# Mutating an Antibody Fv Against a CarD C-Terminal Domain-Containing Protein

The target is the CarD C-terminal domain-containing protein from Clostridium: MRKIISKGYMTSLINDMTNMETLWIDDEKTRNKQFKTMLKSGKCEDLIKLIFNKRYSKSISKKLNKADKEIIKEAERLLNEEFAVILNISPNEVNSYISSQIS

The starting antibody Fv, numbered sequentially along each chain: VH: QVQLQQSGPELVRPGVSVKISCKGSGYTFTKYAIHWVKQSHAKSLEWIGVFFTNIDDINYNQKFKGRATMTVDKSSSTAYMELARLTSEDSAIYYCARGLTIRLLELTMAYWGQGTSVTVSS VL: DIVLTQSPASLAVSLGQRATISCRASESVDEDFFSWLNWFQQKPGQPPKLLISAGSKRASGVPARFIGSGSGTDFSLNIHPVEEDDTAMYFCQQIDNQPLTFGGGTKLEIK

A model of the two together, with the target as the first chain:
């Protein structure tokens, strides 16, 4: 696991979230391999992109398989834990914080 | 800069079809989703569907599936919506609209055409 | 289908005062970090104009007096202070689930 990012960098990621590009990969094996690579990187950008693949697949009416959903769930957990440390709040408060900063 | 120019008003008889055009300019047409929306004279808004031009895929509102056909001509940057078997209930203004961003907010209809009035007369 | 119920159906507000328009969803439209709810303004003879995306984010060029708020199933659009140019129909829209659906609209008139 890499070092925790700075609060300044976290703030920049939050401000840029709606502009992050996500790529949908139709082939299940290729997508799962890419998702595993992104999760293993542990970079907050990659974790955010993984989470947003859930939204993007829904928007274009494509289905995530069980393996994809498990990787995305782990990405959500890791992102929330890191942001919670940076912000000195509980992990379950992170989504509300992010939402308040985007507005 | 971003502009969606729709075709002119249509007056048609019941039972025929109408095909409405929507020409996009001022942006890269093939990157952004195009939506179609119906607005009846009761001012209600109904989503007809979305064409995802970047992946050539379409999602229809089930209410319009089988009657509405959305197509795109990428070479002319023009989207089309054809509505078949028209009745008086189809008399409305029809809008095309472009998504706000390429990905996350592509379902947010940020740029709208001027609307195309369709009147179905007996 | 997610049903959006707007209230009131119409209101008249004195120049410079606050207008509050409510939108209630039949189920939560929250996902990830966003409320997937938009607000539109529509003046007579014009297409809808995007005011608010993602529950609270003002679209480009929209004045700060337009404030979207809320989460889950309960949302509001506040306009303060209202100006004469604000006479219009206002619609909420959810983009959380397809089919995308709109509220029934609220007519705002400035006295």

Nothing here has been tested in the laboratory; the structures, contacts and binding effects are all model predictions.

## Heavy Leu104Val + light Lys57Arg

This mutant's predicted binding was essentially unchanged, so the starting design remained the current lead. Heavy Leu104, in CDR-H3, had touched the target's Thr18, Phe52 and Arg55; the shorter valine kept only the first two. Light Lys57, in CDR-L2, had hydrogen-bonded to target Thr18, whereas arginine merely grazed Ile102 and Ser103. Elsewhere, heavy Asn54 gained a hydrogen bond to target Tyr56 and heavy Phe52 reached Ser59, which may have offset the losses.

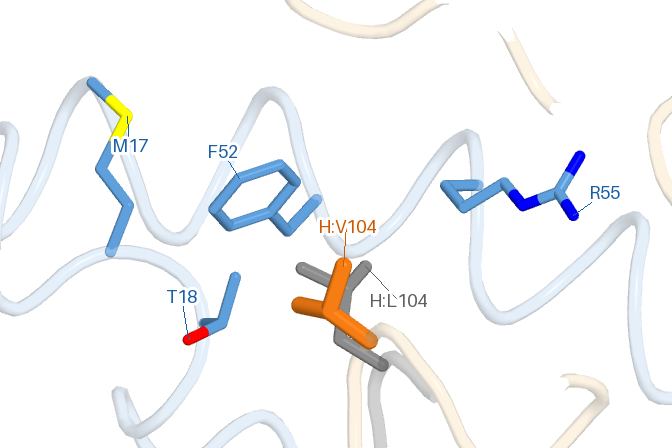
Heavy Leu104Val near target Met17, Thr18, Phe52 and Arg55, with the old side chain in gray, the new one in orange and target residues in blue. Dashes in these pictures mark polar contacts in a single prediction; the description keeps to bonds found in a majority of the models.

## Heavy Arg103Glu + light Gln98Tyr

Predicted binding was stronger, and this mutant became the current lead. Heavy Arg103, in CDR-H3, had contacted target Glu21 and Tyr56 and hydrogen-bonded to the backbone of Thr22. Glutamate kept all of this and added a bond to Thr22's side chain, although its charge matches that of Glu21. Light Tyr98, in CDR-L3, kept glutamine's hydrogen bond to the Ser59 backbone and also rested against that residue. Tyrosine's large, polar-tipped ring probably suited both roles, but the two mutations' shares cannot be separated.

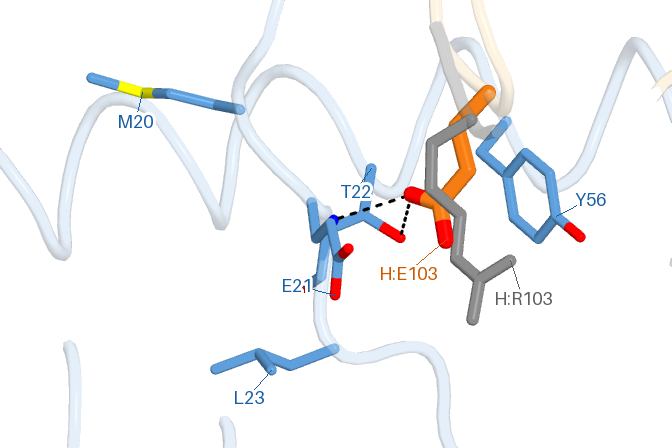
Heavy Arg103Glu beside target Met20, Glu21, Thr22, Leu23 and Tyr56.

## Heavy Leu105Phe + light Asp96Asn

The mutant was predicted to bind more tightly and replaced the current lead. Heavy Phe105, in CDR-H3, still met target Thr18, as leucine had. Light Asp96, in CDR-L3, had formed salt bridges with target Arg55 and Lys58, plus backbone hydrogen bonds to both. Asparagine gave up the salt bridges, keeping a side-chain hydrogen bond to Arg55 and a backbone one to Lys58. Light Ser56 gained a hydrogen bond to the Ile102 backbone, while heavy Leu104 lost Thr18. These contacts do not clearly explain the gain.

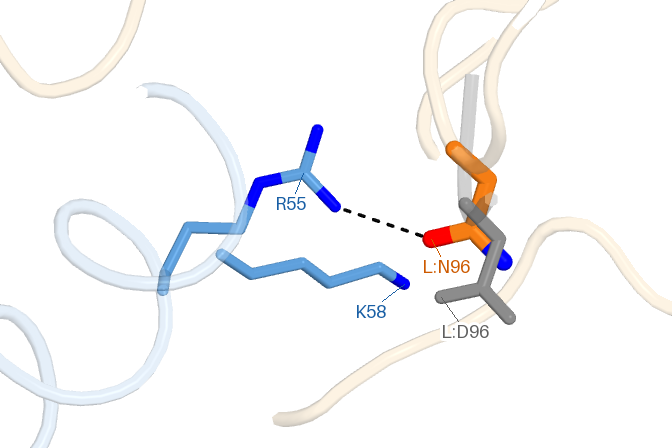
Light Asp96Asn facing target Arg55 and Lys58.

## Heavy Phe105Asp + light Lys57Ser

Predicted affinity fell sharply, and the current lead was kept. Heavy Phe105 had touched target Thr18, but aspartate held no lasting contact. Light Lys57 had lain along target Ile102 and Ser103, where serine only brushed Ile102. The hydrogen bond from light Ser56 to the Ile102 backbone also disappeared. Replacing two long side chains with short ones probably cost contact surface, though the pair does not show which loss mattered more.

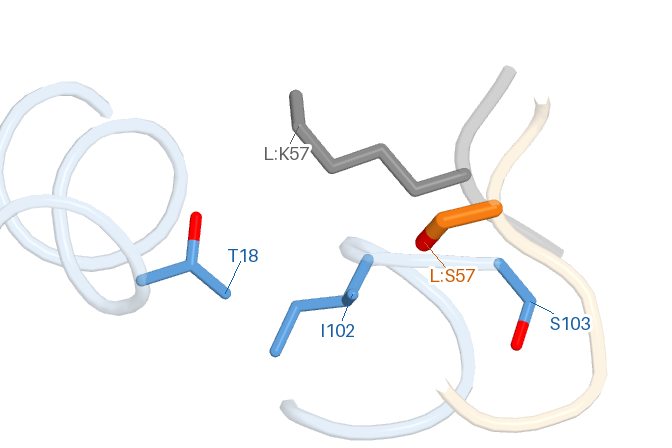
Light Lys57Ser near target Thr18, Ile102 and Ser103.

## Light Ser56Trp + light Tyr98Asn

Predicted binding was weaker, so this mutant was not carried forward. In CDR-L2, Trp56 lay against target Thr18 and Ile102 but lost serine's hydrogen bond to the Ile102 backbone. In CDR-L3, Asn98 lost both the hydrogen bond and the side-chain contact that Tyr98 had made with Ser59, and only skimmed Ser61. Asparagine is polar but much smaller than tyrosine, which may explain its poorer reach. Heavy Asn59 did gain a hydrogen bond to the Ser59 backbone.

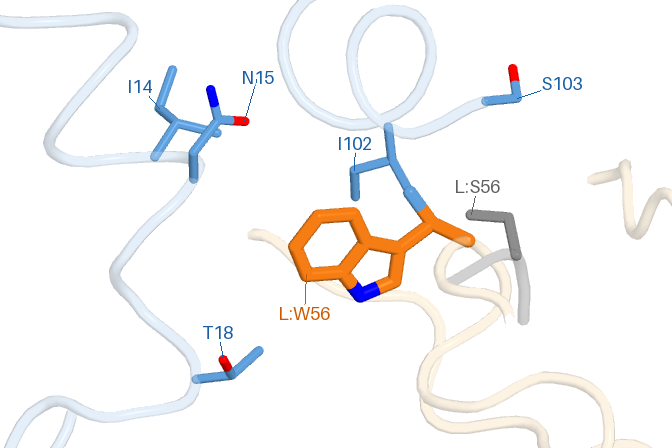
Light Ser56Trp near target Ile14, Asn15, Thr18, Ile102 and Ser103.

## Light Phe33Ile + light Ser56Gly

These mutations were predicted to impair binding severely, and the current lead stood. Light Phe33, in CDR-L1, had sat among the target's Met17, Ile51, Phe52, Leu79, Asn95 and Ile98. Isoleucine kept only Met17 and Ile98. Gly56 lost serine's hydrogen bond to the Ile102 backbone, and the salt bridge between light Glu31 and target Arg55 also broke. Isoleucine is hydrophobic too, so the phenylalanine's size and aromatic ring may have mattered as well as its greasiness.

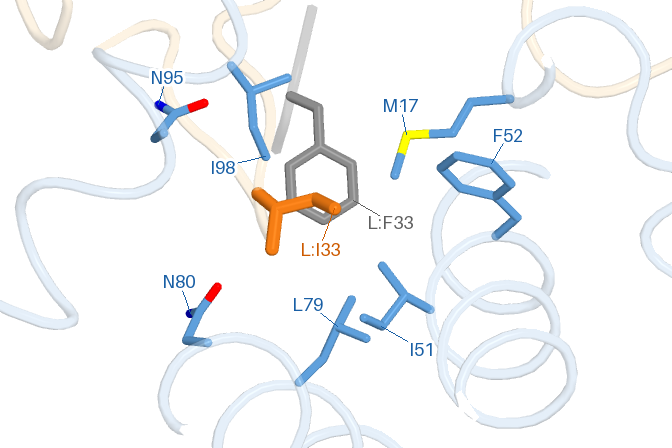
Light Phe33Ile among target Met17, Ile51, Phe52, Leu79, Asn80, Asn95 and Ile98.

## Heavy Phe52Gly + heavy Asn59Gly

The mutant was predicted to bind far more weakly and was set aside. Both positions are in CDR-H2. Phe52 had covered target Ile60, and Asn59 had lightly met Ser61; neither glycine kept a stable contact. Heavy Asp57 moved against Ile60, apparently without making up the difference. Glycine has no side chain with which to cover a hydrophobic residue, a likely reason for the drop.

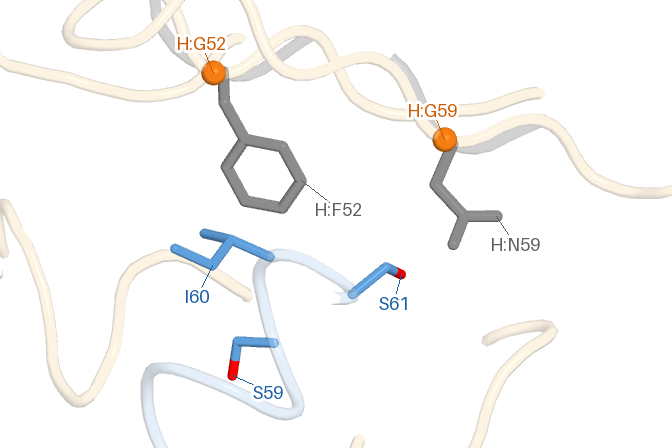
Heavy Phe52Gly and Asn59Gly near target Ser59, Ile60 and Ser61.

## Heavy Phe52Leu + heavy Leu107Phe

Predicted affinity fell, though less severely than with the glycine pair, and the current lead was retained. Leu52 still touched target Ile60. In CDR-H3, Phe107 settled against target Ser59, where Leu107 had only skimmed Arg55 and Ser59. Light Ser56 exchanged its hydrogen bond to the Ile102 backbone for one to Ser103. The local contacts looked largely preserved, so they do not explain the result well; leucine's smaller, non-aromatic side chain may have contributed.

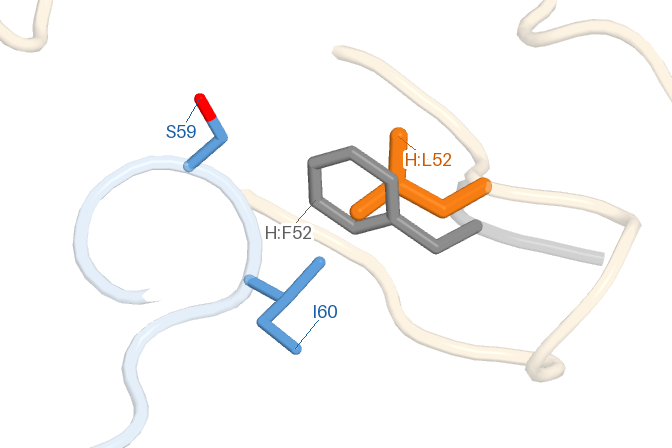
Heavy Phe52Leu near target Ser59 and Ile60.

## Light Phe33Asp + light Ser56Ala

Predicted binding was much weaker, and the current lead did not change. Asp33 hydrogen-bonded to target Asn95 but lost phenylalanine's hydrophobic neighbors and came close to Glu76, which carries the same charge. Ala56 made no stable contact. Light Glu31 lost its salt bridge with target Arg55, while heavy Lys31 gained one with Glu21. A charged side chain was probably a poor match for this mostly hydrophobic site.

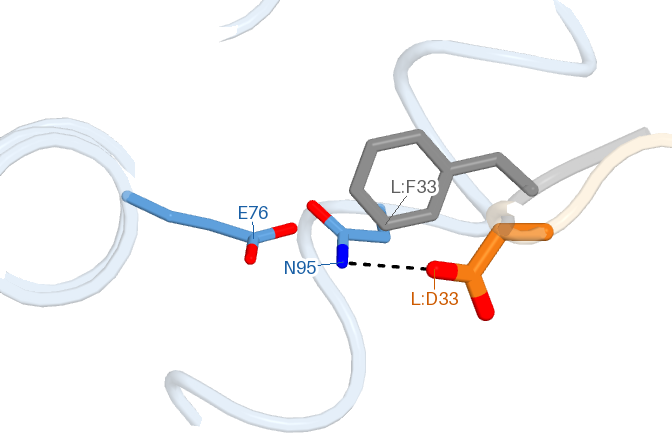
Light Phe33Asp near target Glu76 and Asn95, with the old binder laid onto the new pose.

## Light Ala54Tyr + light Tyr98Leu

The pair was predicted to weaken binding, leaving the current lead in place. In CDR-L2, Tyr54 hydrogen-bonded to target Thr18 and touched Ile102, which alanine had only grazed. Leu98 met target Lys58 and Ser59 but could not keep tyrosine's hydrogen bond to the Ser59 backbone. Heavy Glu103 also lost its bond to Thr22's side chain and its contact with Tyr56. The new contacts at position 54 evidently did not outweigh the combined losses; leucine's lack of a polar group may be one reason.

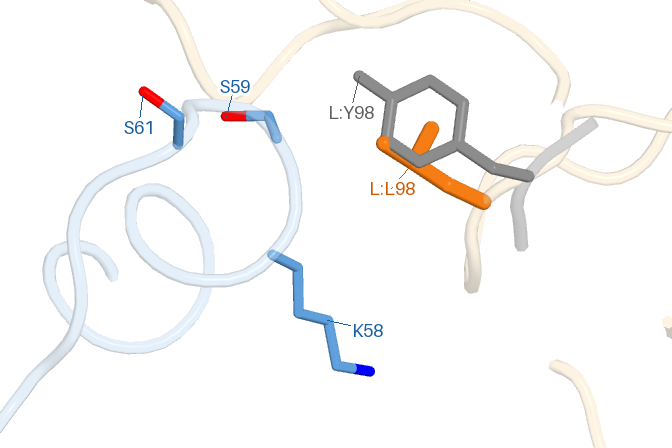
Light Tyr98Leu near target Lys58, Ser59 and Ser61.

## Heavy Leu104His + light Phe34Ser

Predicted affinity dropped steeply, so neither mutation was kept. His104 seemed well connected: it hydrogen-bonded to the Met17 backbone and touched target Met20, Thr22, Phe52 and Arg55. Light Phe34, in CDR-L1, had contacted target Thr18, Phe52 and Ile102, whereas serine only skimmed Ser99. Light Phe33 also lost Phe52. Losing a large aromatic side chain at position 34 probably outweighed the gains at 104, but the pairing leaves this unproven.

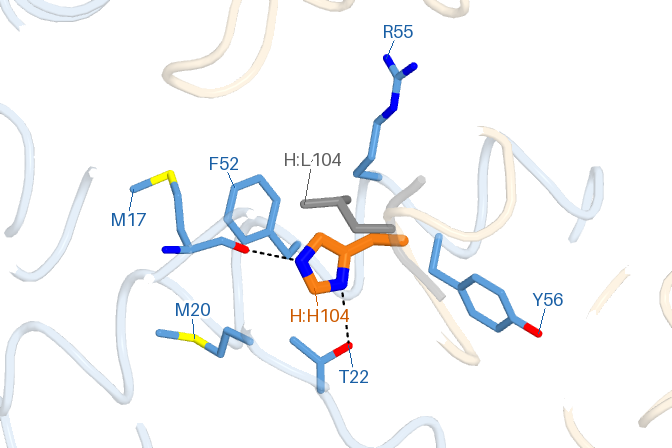
Heavy Leu104His near target Met17, Met20, Thr22, Phe52, Arg55 and Tyr56.

## Heavy Phe105Ile + light Asn97His

This mutant was predicted to bind far less tightly, and the current lead held. Ile105 left target Thr18 for Phe52, and its backbone hydrogen-bonded to Arg55. Light Asn97, in CDR-L3, had hydrogen-bonded to target Lys58; histidine only brushed it. Heavy Glu103 lost its bond to Thr22's side chain. Histidine can carry positive charge, which might make it a worse partner for lysine, but the contribution of each mutation is unresolved.

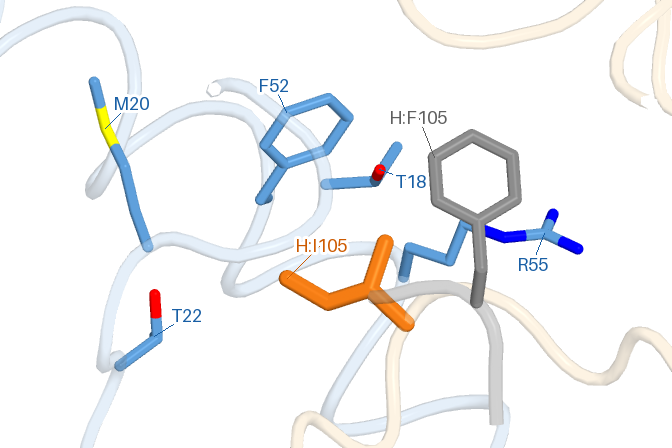
Heavy Phe105Ile near target Thr18, Met20, Thr22, Phe52 and Arg55, with the old binder laid onto the new pose.

## Light Phe33Arg + light Phe34Leu

Binding was predicted to suffer badly, and the current lead was unchanged. Arg33 hydrogen-bonded to target Asn80 and Asn95 but gave up phenylalanine's hydrophobic contacts. Leu34 kept Phe52 while losing Thr18 and Ile102. Light Glu31 again lost its salt bridge with target Arg55. New polar bonds seemingly could not replace the hydrophobic contact made by the two aromatic rings.

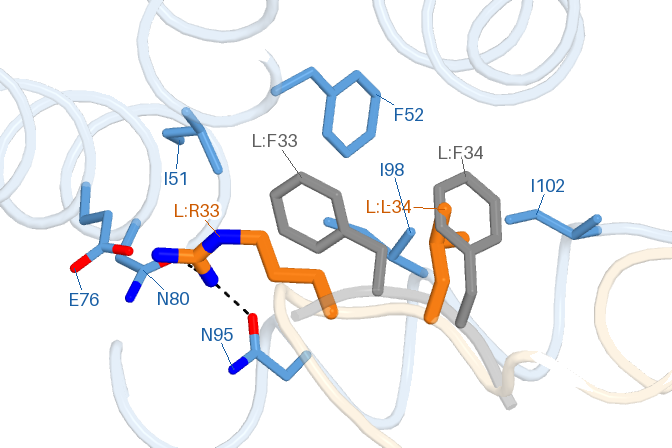
Light Phe33Arg and Phe34Leu near target Ile51, Phe52, Glu76, Asn80, Asn95, Ile98 and Ile102.

## Heavy Ile102Arg + heavy Glu103Asn

Predicted binding stayed about level, so the current lead was not replaced. In CDR-H3, Arg102 formed a salt bridge with target Glu21, which isoleucine had only grazed. Asn103 kept the hydrogen bond to the Thr22 backbone and the contact with Tyr56, but lost the bond to Thr22's side chain. The new attraction between opposite charges may have balanced that loss.

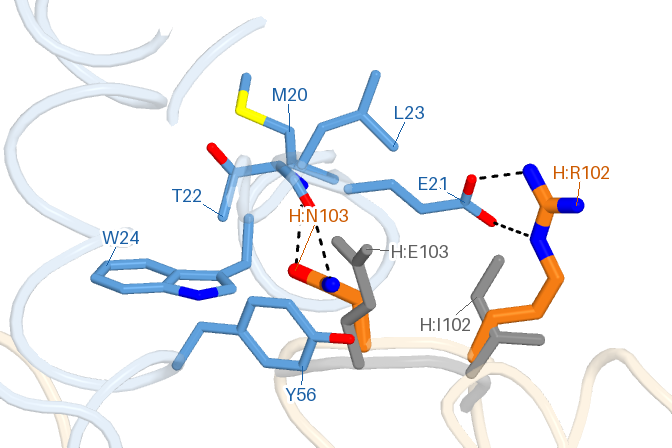
Heavy Ile102Arg and Glu103Asn near target Met20, Glu21, Thr22, Leu23, Trp24 and Tyr56.

## Heavy Asp57Tyr + heavy Glu106Pro

Predicted binding was stronger, and this mutant became the current lead. In CDR-H2, Asp57 had hardly met target Ile60; Tyr57 lay against Ile60 and Ser61 and hydrogen-bonded to Ser61. In CDR-H3, Pro106 lost glutamate's contact with target Tyr56 and only grazed Ser59. Heavy Phe52 also reached Ser59. Tyrosine's combination of ring and hydroxyl plausibly suited this mixed surface, though proline's effect was not isolated.

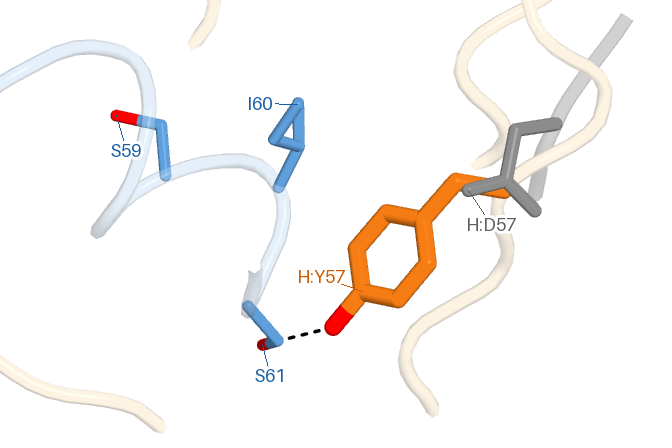
Heavy Asp57Tyr near target Ser59, Ile60 and Ser61.

## The Best Design

The last mutant was the best overall, with predicted binding far stronger than the starting design's. It combined heavy Asp57Tyr, Arg103Glu, Leu105Phe and Glu106Pro with light Asp96Asn and Gln98Tyr.

The final sequence: VH: QVQLQQSGPELVRPGVSVKISCKGSGYTFTKYAIHWVKQSHAKSLEWIGVFFTNIDYINYNQKFKGRATMTVDKSSSTAYMELARLTSEDSAIYYCARGLTIELFPLTMAYWGQGTSVTVSS VL: DIVLTQSPASLAVSLGQRATISCRASESVDEDFFSWLNWFQQKPGQPPKLLISAGSKRASGVPARFIGSGSGTDFSLNIHPVEEDDTAMYFCQQINNYPLTFGGGTKLEIK

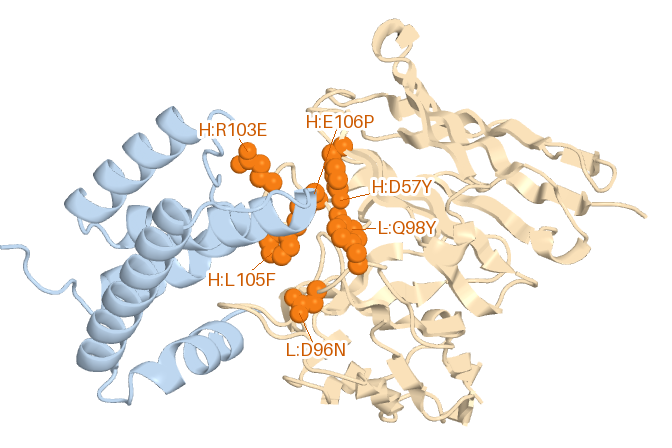
The whole final complex, with the target in pale blue, the binder in pale orange and the side chains that differ from the start as orange spheres.

## What This Target Wants From a Binder

The predictions favor an aromatic core. Light Phe33 had the most consistent support: isoleucine, aspartate and arginine all came with large predicted losses, though always beside a second mutation. Light Phe34 and heavy Phe52 also appear best left as phenylalanine, with the same caveat. At heavy 105, phenylalanine arrived with a gain, while aspartate and isoleucine accompanied large losses.

Around that core, the predictions favor side chains that combine size with hydrogen bonding. Tyrosine fits this description at light 98, facing Ser59, and at heavy 57, facing Ile60 and Ser61. Heavy 103 seems to need a polar group that can reach the Thr22 backbone; glutamate and asparagine both did so. Light Asn96 and Asn97 suit Arg55 and Lys58, and the gain with Asn96 suggests that a salt bridge there is not essential. Light Glu31 and Asp32 pair with the target's basic Lys54, Arg55 and Lys58, but neither was mutated.

The predictions advise against placing charge at light 33, or shrinking the aromatic side chains at the core. They also caution against judging a mutation by its new contacts alone, since several mutants gained some and were still predicted to bind more weakly. Because every mutant carried paired mutations, these remain patterns to test one change at a time.